# Design review of a minibinder for a Pistricoccus aurantiacus glycosyltransferase

The target was a glycosyltransferase family 2 protein from Pistricoccus aurantiacus.

Target sequence: MNGYCVIIDAHLLEPRLLRCLAMVRRVFRSHVSQVELNLVAKTRSDELEKIARYFNARLEIINQPTAGARLNAAARDTTQELLVFPGHCGRFKKNALVRNRELFKERGWDAAVLSPQEKGLFERFNRLWLRQDSQPLSTLCVSREWFERIGGFDAQLEASAYQDLLSRLLACNAHVIELAL

Starting binder: MVEEIIERMEDLLKIDMTSPIFKEFKEDFEEMLEYLKSADKNGKTVDDDDIEEAEEDINMYIYFFN

Backbone model:
């Protein structure tokens, strides 16, 4: 049985923060006792506190300049075996619950990439990272062991921190699987 | 059923939403509403997951903006 820490950087995901939090709650709704939800921000606000209360999330204030640095600091303050870093969360995703039973079983993988299944194989081949927007497109789930082994996120990066982490996991021969979200 | 959800969503949209954190949520709420209206107009069955998502969107709208 795995403990999960879901770590969300409010500034990286700001335009879509509520959508992302709602999707995370849906994915983990049958496993809430195994999940800690951490909302990370540079500064405290009444809105963020209200959001954290609604989702039963821990609000953590980390005044670091980049999402990579903030996510690394948040991960250090946790103990769960699996770290989940949500990216851009699609809506209307029934299949995430069905397909992500792999997340809740005893795992044979070191990391998982959870991508919206929007445009088939062509989109998958092109798309872990080809968008140049301010939000990562895929959710990463990484064992704490591997996250720490490769040094976590590059602390100088924002949205591209996710792609960088995945690239380094692959380069070091971590067992990475892809799941539909 | 779906018509009741549509009516509730339309009523909630009369409440003004001004915080930047919630900008995309309003757009997502409007998108869900248009999806439901289109499905209802065309007599299409709406998936239970979509109904659940719409009800969650309603609850969030009420909590954050009412």
């Amino acid at each position: 049985m795995n403990g999960y820490c879901v770590i969300i950087d409010a500034h990286l995901l700001e335009p879509r923060l509520l959508r992302c939090l709602a999707m995370v709650r849906r994915v983990f709704r049958s496993h809430v006792s195994q999940v800690e939800l951490n909302l990370v921000a540079k500064t405290r606000s009444d809105e963020l506190e209200k959001i954290a209360r609604y989702f039963n999330a821990r609000l953590e204030i980390i005044n670091q300049p980049t999402a990579g640095a903030r996510l690394n600091a948040a991960a250090r303050d946790t103990t769960q075996e699996l770290l989940v870093f949500p990216g851009h969360c699609g809506r209307f995703k029934k299949n995430a619950l069905v397909r992500n039973r792999e997340l809740f079983k005893e795992r044979g993988w070191d990391a998982a990439v959870l991508s919206p299944q929007e445009k088939g194989l062509f989109e998958r081949f092109n798309r872990l990272w080809l968008r140049q927007d301010s939000q990562p497109l895929s959710t990463l789930c990484v064992s704490r062991e591997w996250f720490e082994r490769i040094g976590g996120f590059d602390a100088q990066l924002e949205a591209s921190a996710y792609q960088d982490l995945l690239s380094r996991l692959l380069a070091c021969n971590a067992h990475v699987i892809e799941l539909a979200l | 059923m779906v018509e009741e959800i549509i009516e509730r969503m339309e009523d909630l949209l009369k409440i003004d939403m001004t915080s930047p954190i919630f900008k995309e949520f309003k757009e997502d709420f409007e998108e869900m509403l248009e999806y439901l209206k289109s499905a209802d107009k065309n007599g299409k069955t709406v998936d239970d997951d979509d109904i659940e998502e719409a009800e969650e969107d309603i609850n969030m709208y009420i909590y954050f903006f009412n």

All structures were modelled and all binding effects were predicted from those models, not measured.

Step 1. The first swap, E53L in the binder's third helix, replaced a glutamate that lay against the target's R91 and F92. Predicted affinity showed no real departure from the starting design, which remained the template. Leucine kept the F92 contact, so the charge seemed unnecessary here. Elsewhere, the binder's D28 lost its salt bridge to the target's R91.

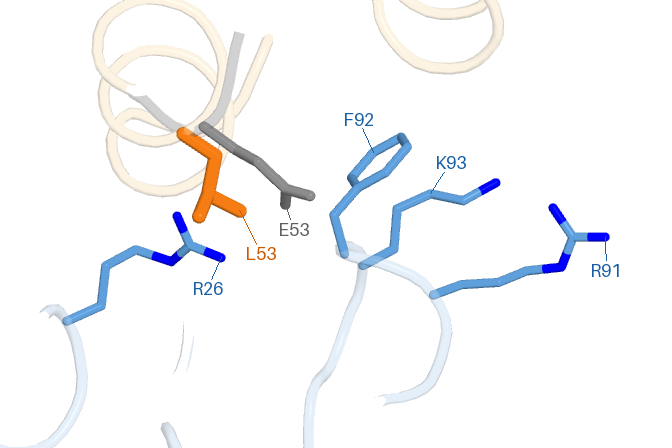
E53L, with the old side chain in gray, the new one in orange and the target's R26, R91, F92 and K93 in blue. In every panel, a dashed line is a polar contact in that particular model; the text follows the consensus of the predictions, so the two can differ.

Step 2. E31S, in the second helix, removed a glutamate that rested on the target's R91 and formed a salt bridge with it. Following the swap, the binder was expected to bind about as tightly as the template. Serine made no lasting contact, but the binder's D50 paired with R91, perhaps compensating.

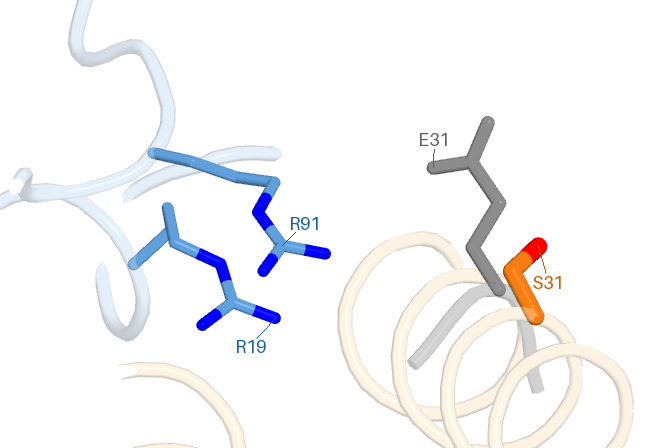
E31S with the target's R19 and R91.

Step 3. S19N changed a binder loop residue that grazed the target's E47, and D49I a third-helix residue that grazed the target's K94. After both swaps, predicted affinity was about the same. N19 stayed peripheral, while I49 met the target's F92 and made a backbone hydrogen bond with its R26. These new contacts brought no evident benefit.

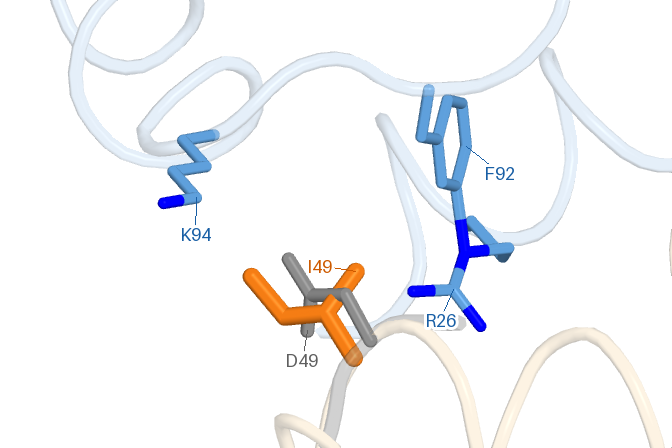
D49I with the target's R26, F92 and K94.

Step 4. E24D shortened a second-helix acid that lay against the target's P15 and R16 and formed a salt bridge with the latter. Computed affinity stayed level with the template. Aspartate kept the P15 contact and traded the salt bridge for a backbone hydrogen bond with R16, suggesting that this ion pair was dispensable.

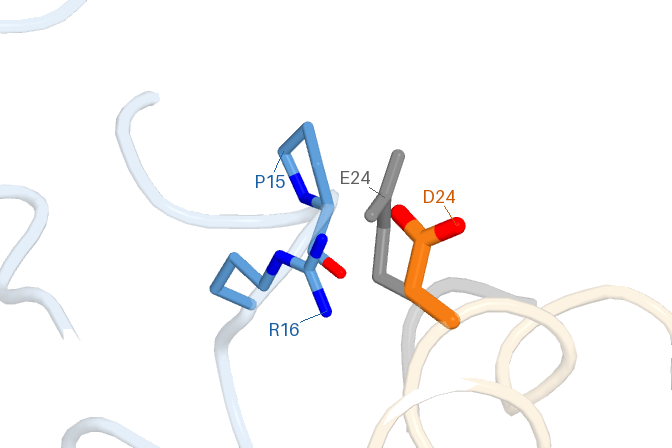
E24D with the target's P15 and R16.

Step 5. E27R reversed the charge of a second-helix residue with no stable target contact. F64R replaced a ring near the binder's C-terminus that sat against the target's L18, K50, I51 and Y54. The binder was then predicted to bind less tightly. Neither arginine engaged the target, and the binder's Y63 lost its backbone hydrogen bond with the target's K50. Losing the ring was a plausible cause, though adding positive charge near an arginine-rich surface could also have hurt.

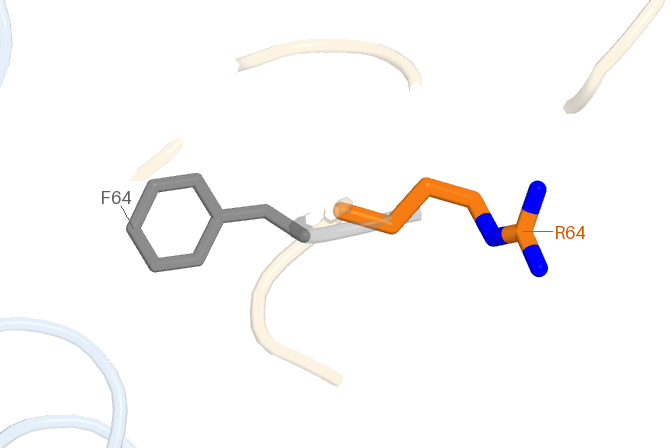
F64R, with the old binder laid onto the new pose and no target residue close enough to draw.

Step 6. F64W alone enlarged the same ring, which lay on the target's helical patch of L18, K50, I51 and Y54. After the swap, predicted affinity was lower. Tryptophan reached the target's E47, K50 and I51 but missed L18 and Y54, and the binder's F22 lost contact with E47 and I51. The larger ring apparently fitted this patch less well, so aromatic character alone did not seem enough.

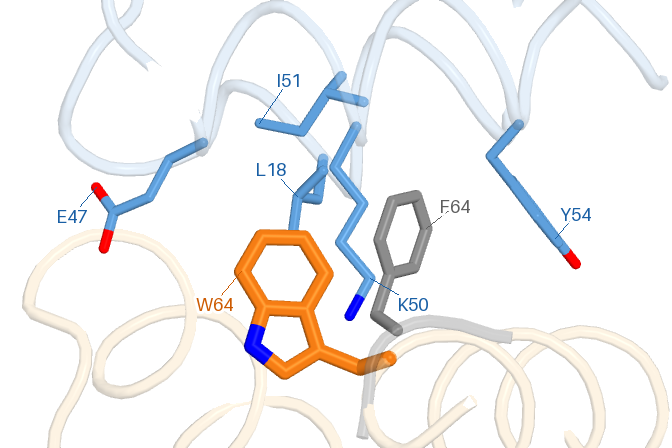
F64W with the target's L18, E47, K50, I51 and Y54.

Step 7. D50A trimmed an aspartate in the binder's third helix that only brushed the target's F92. The affinity prediction did not depart appreciably from the template. Alanine made no persistent contact, and there had probably been little to lose.

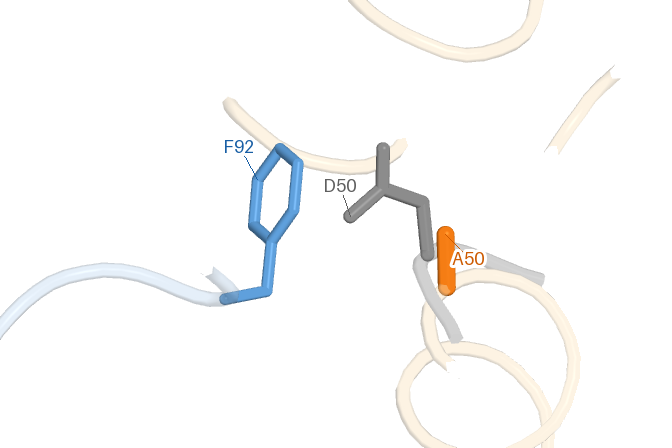
D50A with the target's F92.

Step 8. E27Q and F29Y both fell in the binder's second helix, where E27 had no firm contact and F29 only skimmed the target's R91. Following these swaps, the binder was expected to hold the target about as tightly as before. Q27 remained unengaged and Y29 just reached the target's R19, consistent with conservative changes at the margin of the interface.

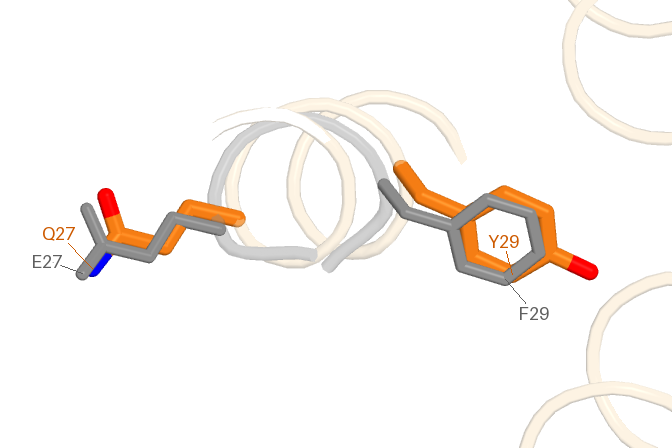
F29Y and E27Q, with no target residue close enough to draw.

Step 9. F22L replaced a binder loop ring that contacted the target's L18, E47 and I51. M60Y replaced a third-helix methionine lying on the target's A22 and Y54. Afterwards, predicted affinity was far lower. L22 kept only a glancing contact with L18, while Y60 retained both of methionine's partners and added the target's F55. Lost loop packing or an awkwardly bulky tyrosine could have been responsible, and this step could not separate them.

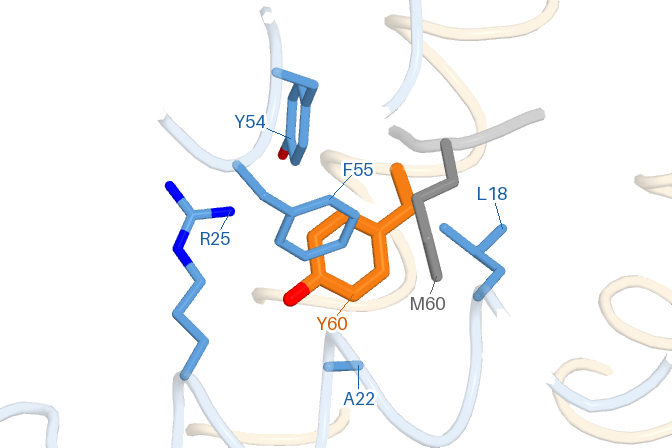
M60Y with the target's L18, A22, R25, Y54 and F55.

Step 10. E31V removed the binder's salt bridge from that position to the target's R91, and F64A removed the ring lying on the target's L18, K50, I51 and Y54. The prediction was a large decline from the template. The binder settled differently, with V31 against the target's N126 and W129 and A64 scarcely reaching its K50. Since position 31 had tolerated serine and every change at 64 had accompanied a decline, F64A was the likelier cause, though it was not tested alone.

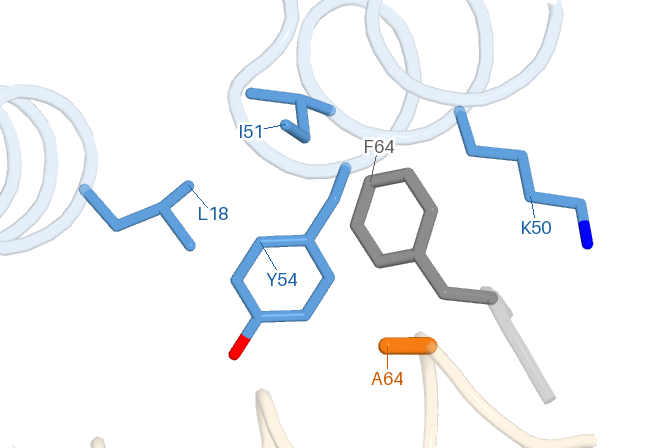
F64A with the target's L18, K50, I51 and Y54.

Step 11. D47E lengthened an acid in the binder loop before the third helix, where it formed a salt bridge with the target's K94. With this swap, the binder was predicted to bind about as tightly as the template. Glutamate lost the bridge and found no other partner, so that pairing probably contributed little.

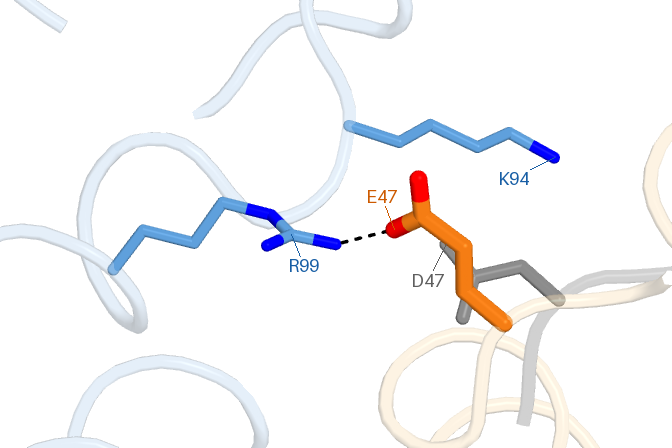
D47E with the target's K94 and R99.

Step 12. F22A removed the binder's ring from the target's L18, E47 and I51, while E24D again shortened the acid beside the target's P15 and R16. After the pair, computed affinity was about the same. A22 made no lasting contact and D24 kept only P15, but the binder's I21 now leaned on L18, possibly filling in. This tolerance cast more suspicion on M60Y in step 9, although leucine at 22 need not have behaved like alanine.

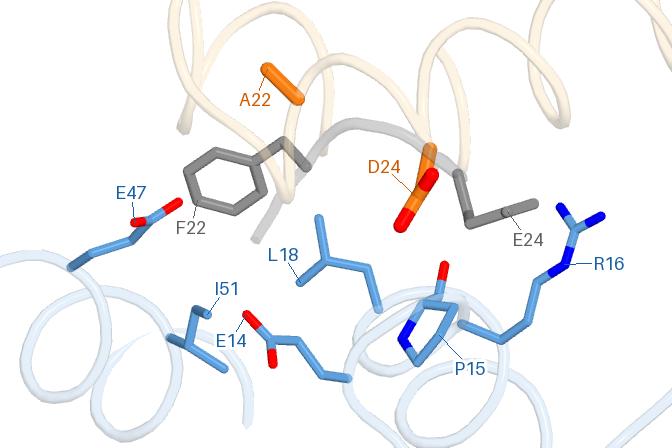
E24D and F22A with the target's E14, P15, R16, L18, E47 and I51.

Step 13. D50M put a long nonpolar side chain where the binder's aspartate had brushed the target's F92. Predicted affinity stayed close to the template, which was still the starting design. Methionine only grazed the target's L121. As with alanine, the position seemed too loosely engaged to matter.

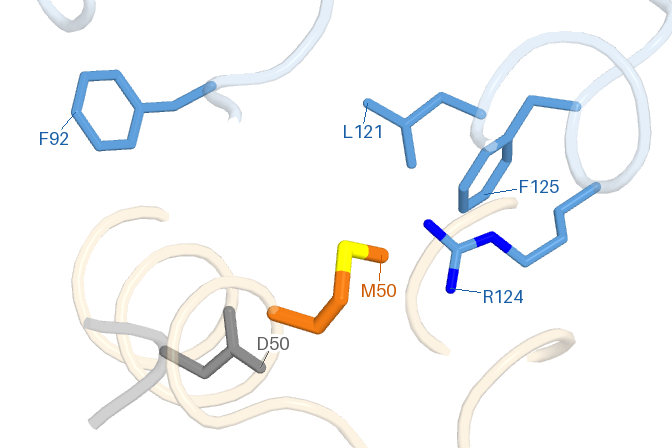
D50M with the target's F92, L121, R124 and F125.

Step 14. I21Y changed a binder loop residue that lay loosely among the target's E14, P15, E47, L48 and I51. Following the swap, the binder was predicted to bind more tightly, and it became the template. Tyrosine sat firmly against the target's E14, L17, E47, L48 and I51, and its backbone hydrogen-bonded to that of L18. The binder's P20 and K23 also settled onto the target's E14 and P15, and its E24 made a backbone hydrogen bond with P15. The ring probably filled a partly greasy, partly polar recess and seated the whole loop.

The binder's D28 lost its bridge to the target's R91 here too, as in most neutral steps, so that bridge appeared unimportant.

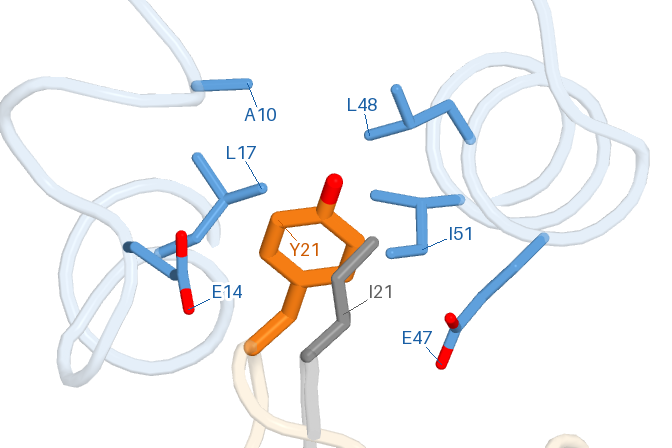
I21Y with the target's A10, E14, L17, E47, L48 and I51.

Step 15. Y21L replaced the new template's tyrosine, which sat among the target's E14, L17, E47, L48 and I51. After the swap, predicted affinity was far lower. Leucine retained only E47 and I51, and the loop lost its backbone hydrogen bonds and its newly gained contacts with the target's E14 and P15. Like the original isoleucine, it seemed a poor substitute for the ring.

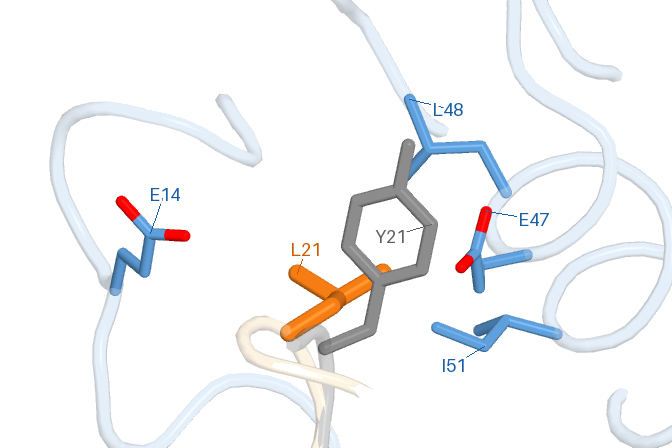
Y21L, with the old binder laid onto the new pose, beside the target's E14, E47, L48 and I51.

Step 16. E53L and M60D were made together in the template's third helix. In that model, E53 formed a salt bridge with the target's R26, and M60 lay on the target's L18, A22, Y54 and F55. Predicted affinity improved over the template, and both swaps were carried forward with Y21. The binder took up a different position, with L53 against the target's R91. D60 formed a salt bridge with the target's R25 and a hydrogen bond with its Y54, plausibly because a short acid suited this polar rim of the hydrophobic patch. E53L had been neutral in step 1, but on another template, so neither swap could be credited alone.

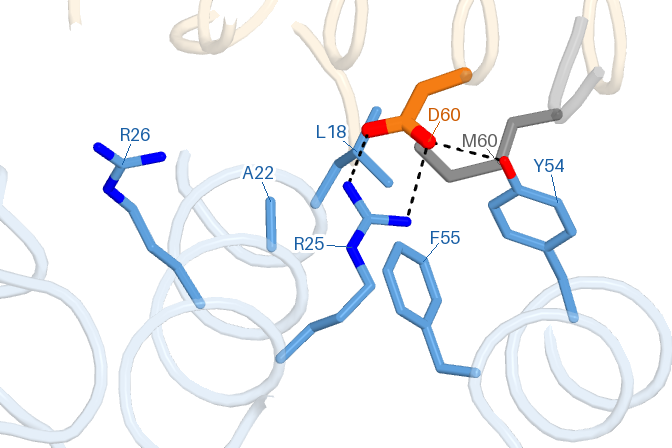
M60D with the target's L18, A22, R25, R26, Y54 and F55.

Step 17. Y21M replaced the binder's ring among the target's E14, L17, E47, L48 and I51 with a flexible chain. Following the swap, the binder was expected to bind far less tightly, and the template was kept. Methionine reached the same residues and preserved the backbone hydrogen bond with the target's L18, so the local contacts did not explain the drop. Farther away, the binder's E31 and L53 lost contact with the target's F125 and R91, respectively. Tyrosine's rigid shape or its hydroxyl may have mattered.

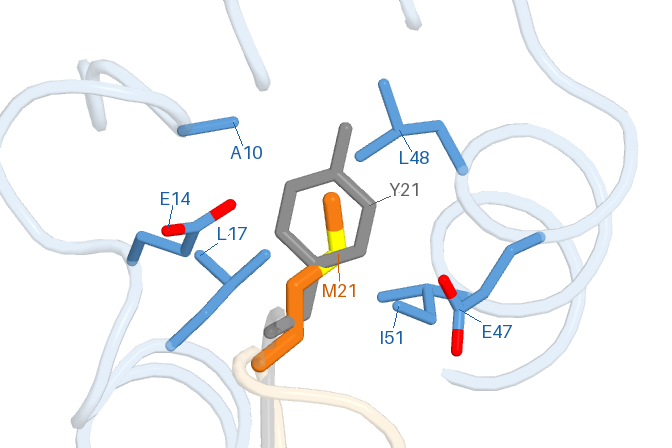
Y21M with the target's A10, E14, L17, E47, L48 and I51.

The best design came from step 16 and carried I21Y, E53L and M60D. It was predicted to bind far better than the starting binder, with a confidently modelled interface.

Final binder: MVEEIIERMEDLLKIDMTSPYFKEFKEDFEEMLEYLKSADKNGKTVDDDDIELAEEDINDYIYFFN

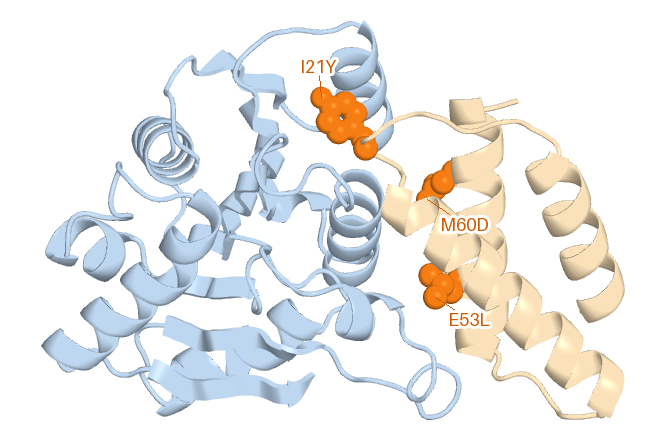
The final complex, with the target in pale blue, the binder in pale orange and the side chains that differ from the start as orange spheres.

The predictions favored two aromatic anchors on the binder. One was tyrosine at 21, set among the target's E14, L17, E47, L48 and I51, with nearby backbone hydrogen bonds to the target's P15 and L18. The other was phenylalanine at 64, on the target's K50, I51, Y54 and F55. Along the third helix, they favored aspartate at 60, facing the target's R25 and Y54, in combination with leucine at 53.

Binder acids, including E24, D28, E52 and E56, met the target's many arginines and lysines in the final model, but the individual salt bridges tested seemed replaceable. Binder positions 19, 22, 24, 27, 29, 31, 47, 49 and 50 each tolerated at least one substitution on the starting design.

The predictions argued against aliphatic side chains at 21 and tryptophan at 64. Arginine or alanine at 64 and tyrosine at 60 also looked worth avoiding, though each was tested only alongside another swap.